User: How does a small protein grip a surface where greasy side chains lie among charged ones and exposed backbone? The target is an RNA-binding protein from Gammaproteobacteria, and the design is a 70-residue minibinder.

Target: MEVIKTLRPGDSGTKKLTERYGDRLVCVRYRKDEAKKRRYTTIELIVDEGPVDQNKLYRLSPEERSLSVGVYIAKGDLATRKLVIEAGGVYDRLADLWRLPLGKVVKMGMVERLRQG

Starting binder: GVTIINFTDKKGNRVILVLEGKRVIVFRNGRPVPKAKLSADTPDGEEFLKFAEENLSPRKLRAYKRAVAQ

Model: It has to cover nonpolar surface without stranding polar groups away from water or a partner. None of these binders has been made or assayed, so structures and outcomes alike are computed.

User: Binder loop residue V2 grazes target S68, V69 and Q116, while I25, on strand 3, rests on target L60 and E64. Would V2L/I25E hurt the binder's grip?

Model: Yes, predicted binding weakens sharply, with no reliable pose. Placing a carboxylate beside target E64 is a plausible cause.

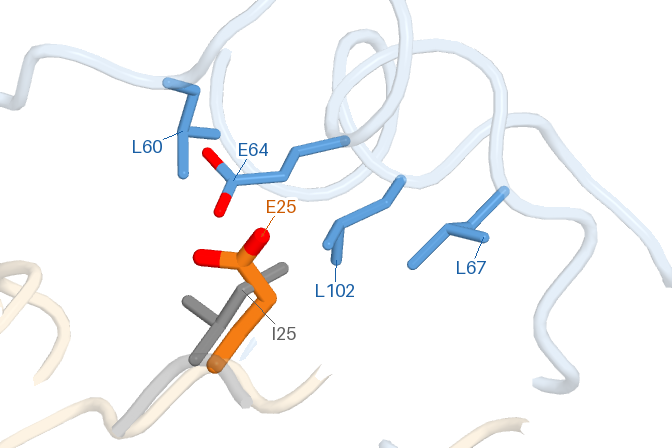
I25E laid onto the earlier pose near target L60 and E64, with the old side chain gray, the new one orange and target residues blue. The close-ups each come from a single predicted structure, whose polar contacts are dashed; the description keeps to bonds found in a majority of the models.

User: On strand 3, binder F27 contacts target L102, V106 and V111, and loop residue P32 meets target Y58. Is I25G/F27L/P32K likely to hurt the interaction?

Model: Yes, it is expected to hurt badly. No convincing pose emerges, perhaps because so much nonpolar surface disappears at once.

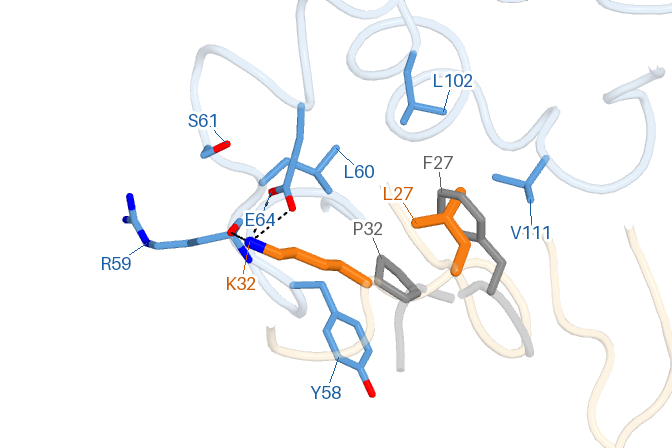
F27L/P32K near target Y58, L102 and V111.

User: Binder I4, on strand 1, lies against target L114, R115 and Q116, its backbone hydrogen-bonding to Q116. Does I4R/F27M hurt binding?

Model: Yes, severely in the prediction, which finds no dependable pose. Either the added charge or the lost ring could be responsible.

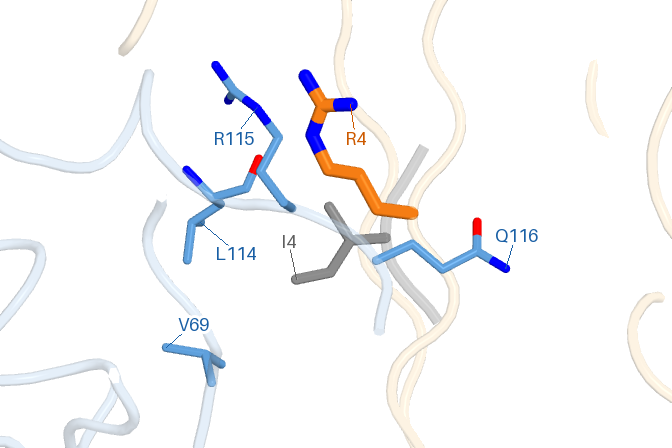
I4R near target L114, R115 and Q116.

User: On strand 2, binder I16 touches target V111, E112 and L114, and E20 touches target L67. Is the I16S/E20L variant less sticky?

Model: No, it is modelled as about equally sticky, and is not kept. The pose shifts: serine only brushes target V111, while leucine meets target E64 and L102. Gains may offset losses.

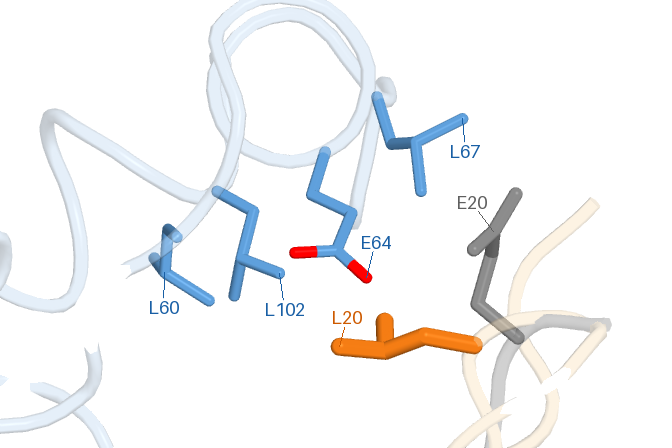
E20L near target E64 and L102, with the old binder laid onto the new pose.

User: Rate V2L/I16N/I25H, which makes both of those central isoleucines polar, as positive, negative or null for affinity.

Model: Strongly negative, by prediction. Leucine reaches target V69, asparagine keeps target V111, and histidine hydrogen-bonds to target E64, which loses its salt bridge to binder K35. The new bond may not repay the cost of burying polar groups.

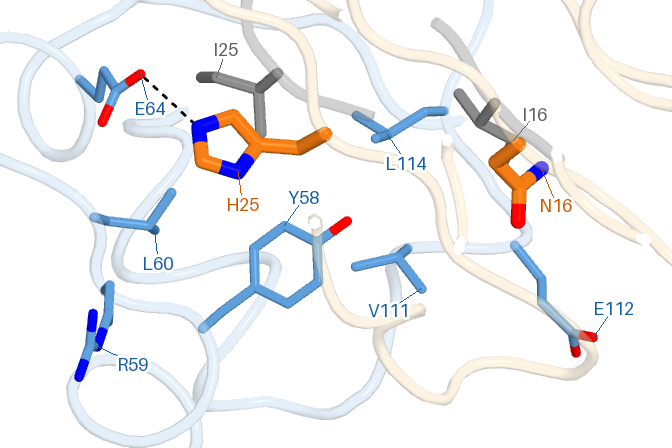
I16N/I25H near target L60, E64 and V111.

User: Binder V18, on strand 2, skims target L114, which I4 also contacts. Does I4V/V18A reduce binding?

Model: Yes, computed binding falls. Valine keeps the backbone bond but stops packing against target Q116, and alanine makes no lasting contact. Trimming both probably loosens the fit around target L114.

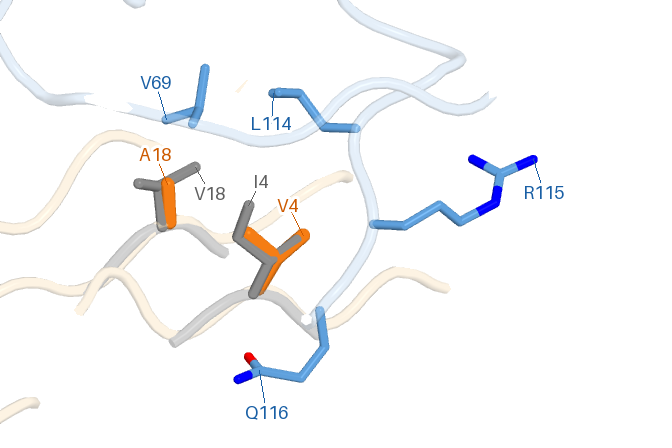
I4V/V18A near target L114 and Q116.

User: Binder K35, on strand 4, forms that salt bridge with target E64. Would I4V/K35R hurt the grip?

Model: No, predicted binding holds steady, so the start remains the running best. Valine retains the isoleucine's contacts here, while arginine gives up the bridge and grazes target Y58. That bridge appears dispensable.

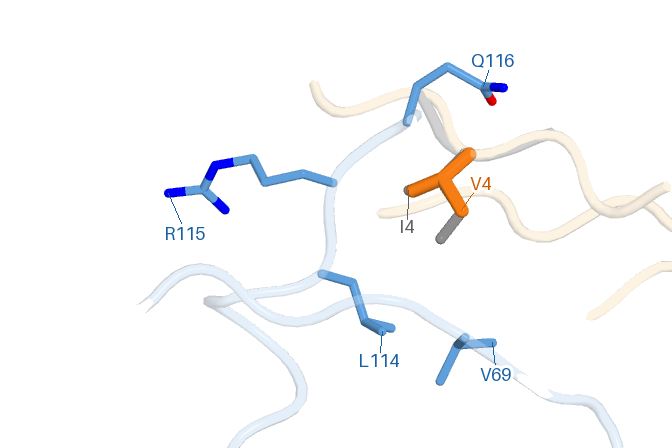
I4V near target L114, R115 and Q116.

User: Is I4T/I16M, replacing both isoleucines that touch target L114, likely to hurt?

Model: Yes, a large loss is predicted, without a trustworthy pose. Threonine's polarity or methionine's length may suit this patch poorly.

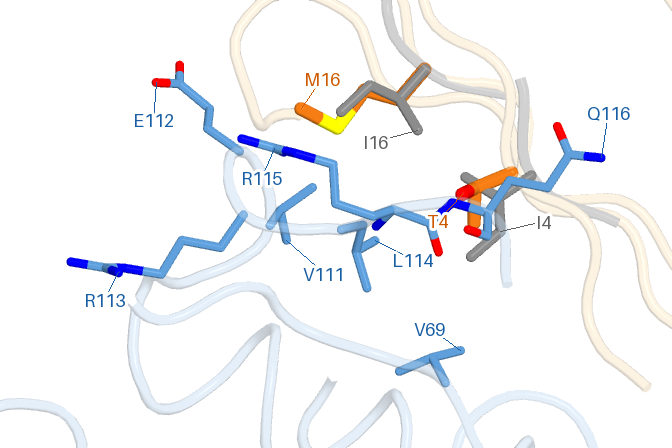
I4T/I16M near target V111, L114 and Q116.

User: Binder R23, on strand 3, leans on target E63, and the backbone of loop residue G30 hydrogen-bonds to target E112. Does R23M/F27R/G30E hurt binding?

Model: Yes, modelled binding drops steeply, and the pose is uncertain. Arginine would bring charge into a hydrophobic patch, and glutamate could repel target E112.

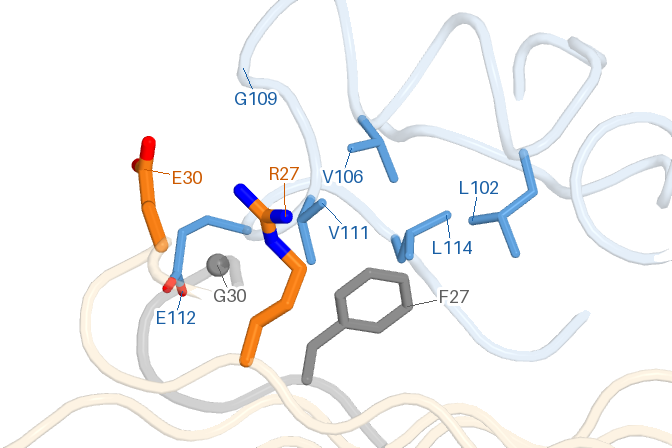
F27R/G30E near target V106, V111 and E112.

User: I16V/I25V shortens the binder side chains facing target V111 and L60, respectively. Does the binder become less sticky?

Model: No, it is predicted to be stickier, and becomes the running best. Binder V16 keeps target V111 and L114 but leaves E112, V25 keeps its partners, and binder N6 gains a hydrogen bond to the target's L114 backbone. Smaller, still nonpolar side chains may let the sheet settle better.

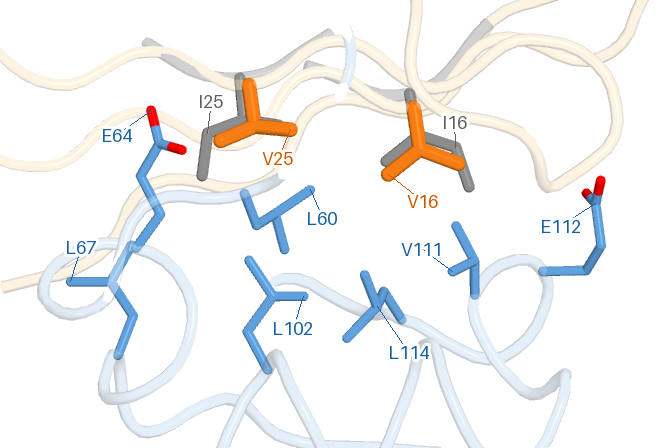
I16V/I25V near target L60, E64, V111 and L114.

User: In this design, binder G30 only skims target V111 and E112, while F27 and P32 keep their partners. How does F27Y/G30Y/P32L rate for affinity?

Model: Very negative, as computed. Binder Y30 hydrogen-bonds to target E112 and L32 spreads over target Y58, R59 and L60, but Y27 loses target L102. Burying a hydroxyl or losing glycine's flexibility may outweigh the added contacts.

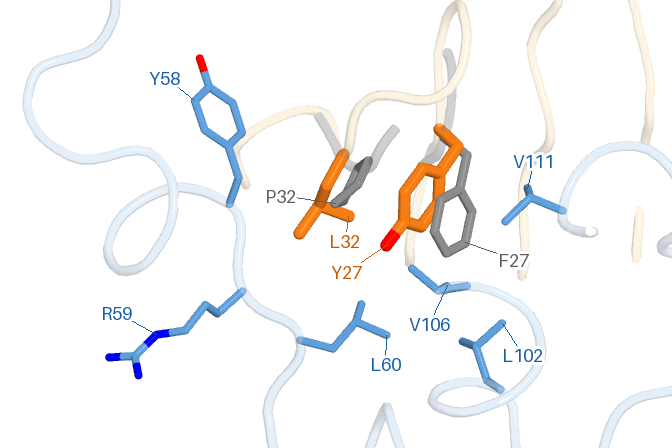
F27Y/P32L near target Y58, L60, V106 and V111.

User: With binder E20 still on target L67, does E20Q/F27M/G30D reduce binding?

Model: Yes, the predicted reduction is large. Glutamine keeps that contact, but methionine and aspartate each reach only target V111, and binder V16 loses target L114. Methionine probably cannot fill the ring's space.

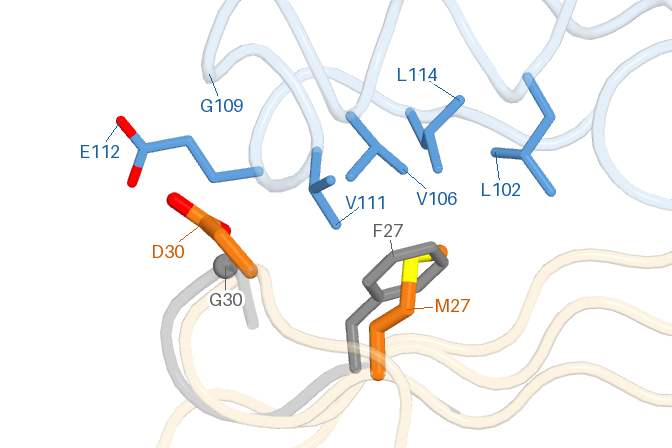
F27M/G30D near target L102, V106 and V111.

User: Would E20Y/K35V, changing the partners of target L67 and E64, hurt the grip?

Model: No, binding is expected to stay about level, and the running best stands. Tyrosine keeps target L67 and hydrogen-bonds to E64, possibly compensating for the bridge that valine cannot form.

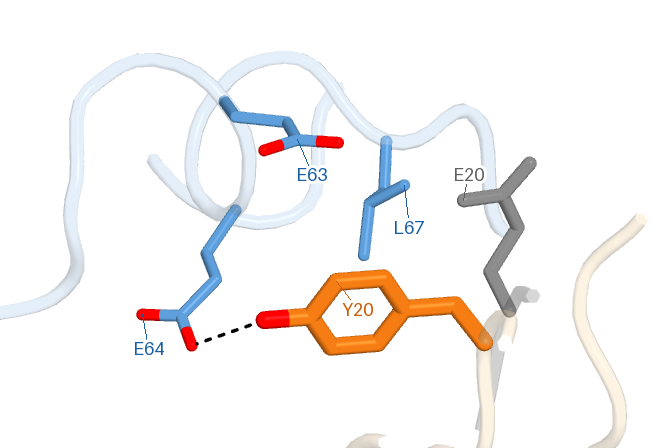
E20Y near target E64 and L67.

User: On strand 4, binder A36 and K37 lightly touch target L57 and N55, respectively. Is F27W/A36F/K37A likely to hurt?

Model: Yes, the prediction is far poorer, with no credible pose. Tryptophan may be too bulky for phenylalanine's site, though the other mutations could contribute.

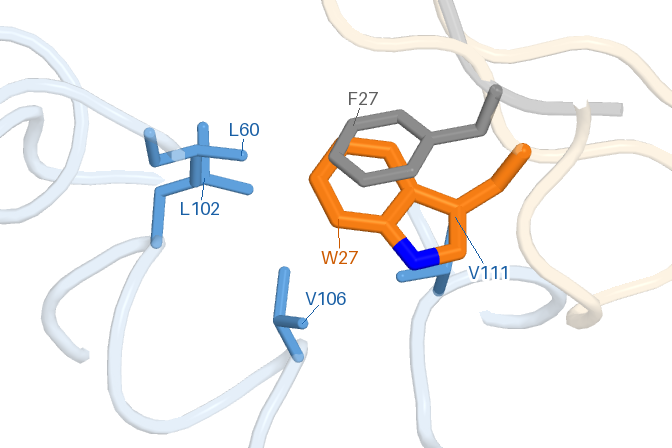
F27W laid onto the earlier pose near target L102, V106 and V111.

User: Binder V25 sits on target L60 and E64, and loop residue T42 has no stable contact. Does V25I/T42S hurt binding?

Model: No, modelled binding is essentially unchanged, and the variant is not kept. Isoleucine has the same partners and serine has none, suggesting that position 25 accepts either branched side chain.

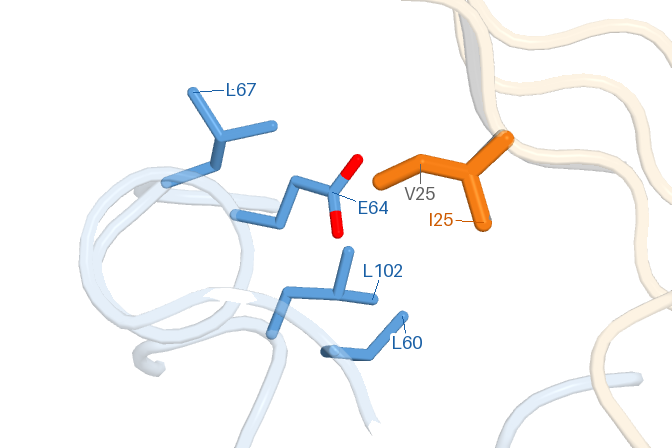
V25I near target L60 and E64, with the old binder laid onto the new pose.

User: I4L/G30L alters the binder beside target Q116 and E112. Is it less sticky?

Model: Yes, much less in the prediction. Binder L4 keeps its partners and L30 presses on target V111 and E112, but binder R14 loses its salt bridge to E112, and the N6 hydrogen bond goes. Bulk at position 30 may disturb its neighbours.

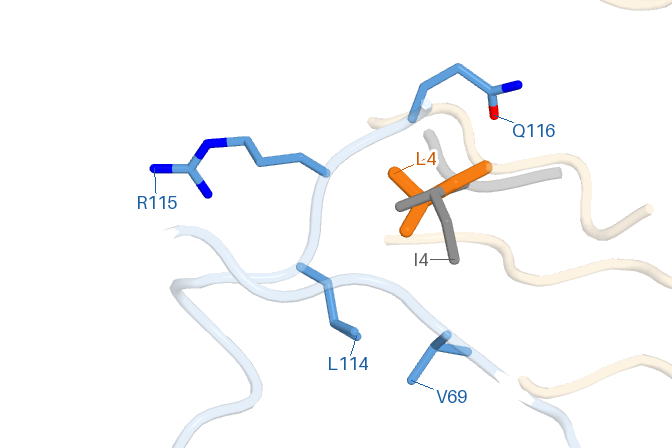
I4L near target L114, R115 and Q116.

User: Binder loop residue V33 grazes target Y58, while V25 and K35 both meet target E64. Rate V25I/V33T/K35V for affinity.

Model: Strongly positive by prediction, making it the running best. Isoleucine keeps target L60 and E64, threonine meets target N55, and valine brushes target Y58. Binder R23 leaves target E63 and takes over the bridge to E64. This rearrangement may explain the gain. V25I and K35V each appear in roughly neutral variants, which hints at V33T or the combination, but nothing isolates the cause.

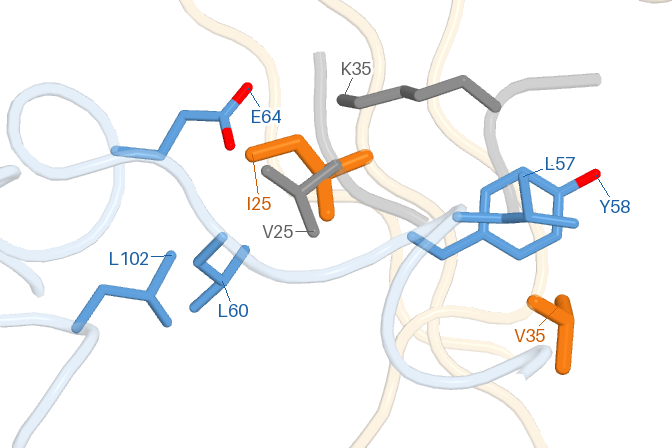
V25I/K35V near target Y58, L60 and E64.

User: Which design is best overall?

Model: That one, with far better predicted binding than the start. Position 25 is isoleucine again, so the net change is I16V/V33T/K35V.

Final binder: GVTIINFTDKKGNRVVLVLEGKRVIVFRNGRPTPVAKLSADTPDGEEFLKFAEENLSPRKLRAYKRAVAQ

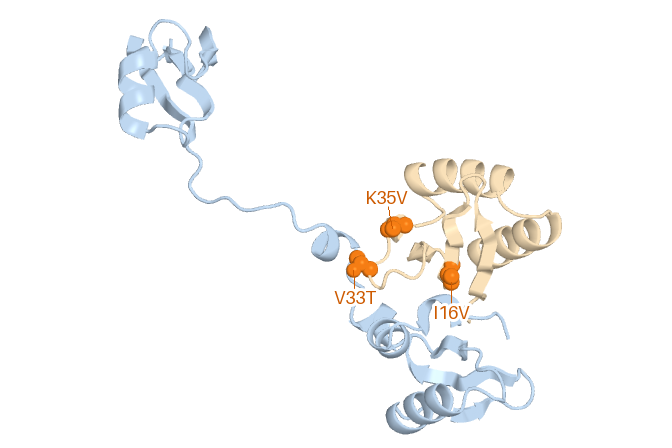
The final complex, with the target pale blue, the binder pale orange and the I16V/V33T/K35V side chains as orange spheres.

User: What does this target want from a binder?

Model: The predictions favor a sheet with a closely fitted nonpolar centre: phenylalanine at 27 against target L60, L102, V106 and V111, valine at 16 against target V111 and L114, and isoleucine or valine at 25 against target L60 and E64. Position 4 suits isoleucine, or sometimes valine, with its backbone bonded to target Q116.

Around that centre, they favor polar partners: binder R14 for target E112, binder R23 and K37 for target E64, binder N6 for the target's L114 backbone, and binder T33 beside target N55.

They argue against replacing F27 or G30, or putting polar side chains at 4 or 25. Every such variant fares far worse, although each also carries other mutations.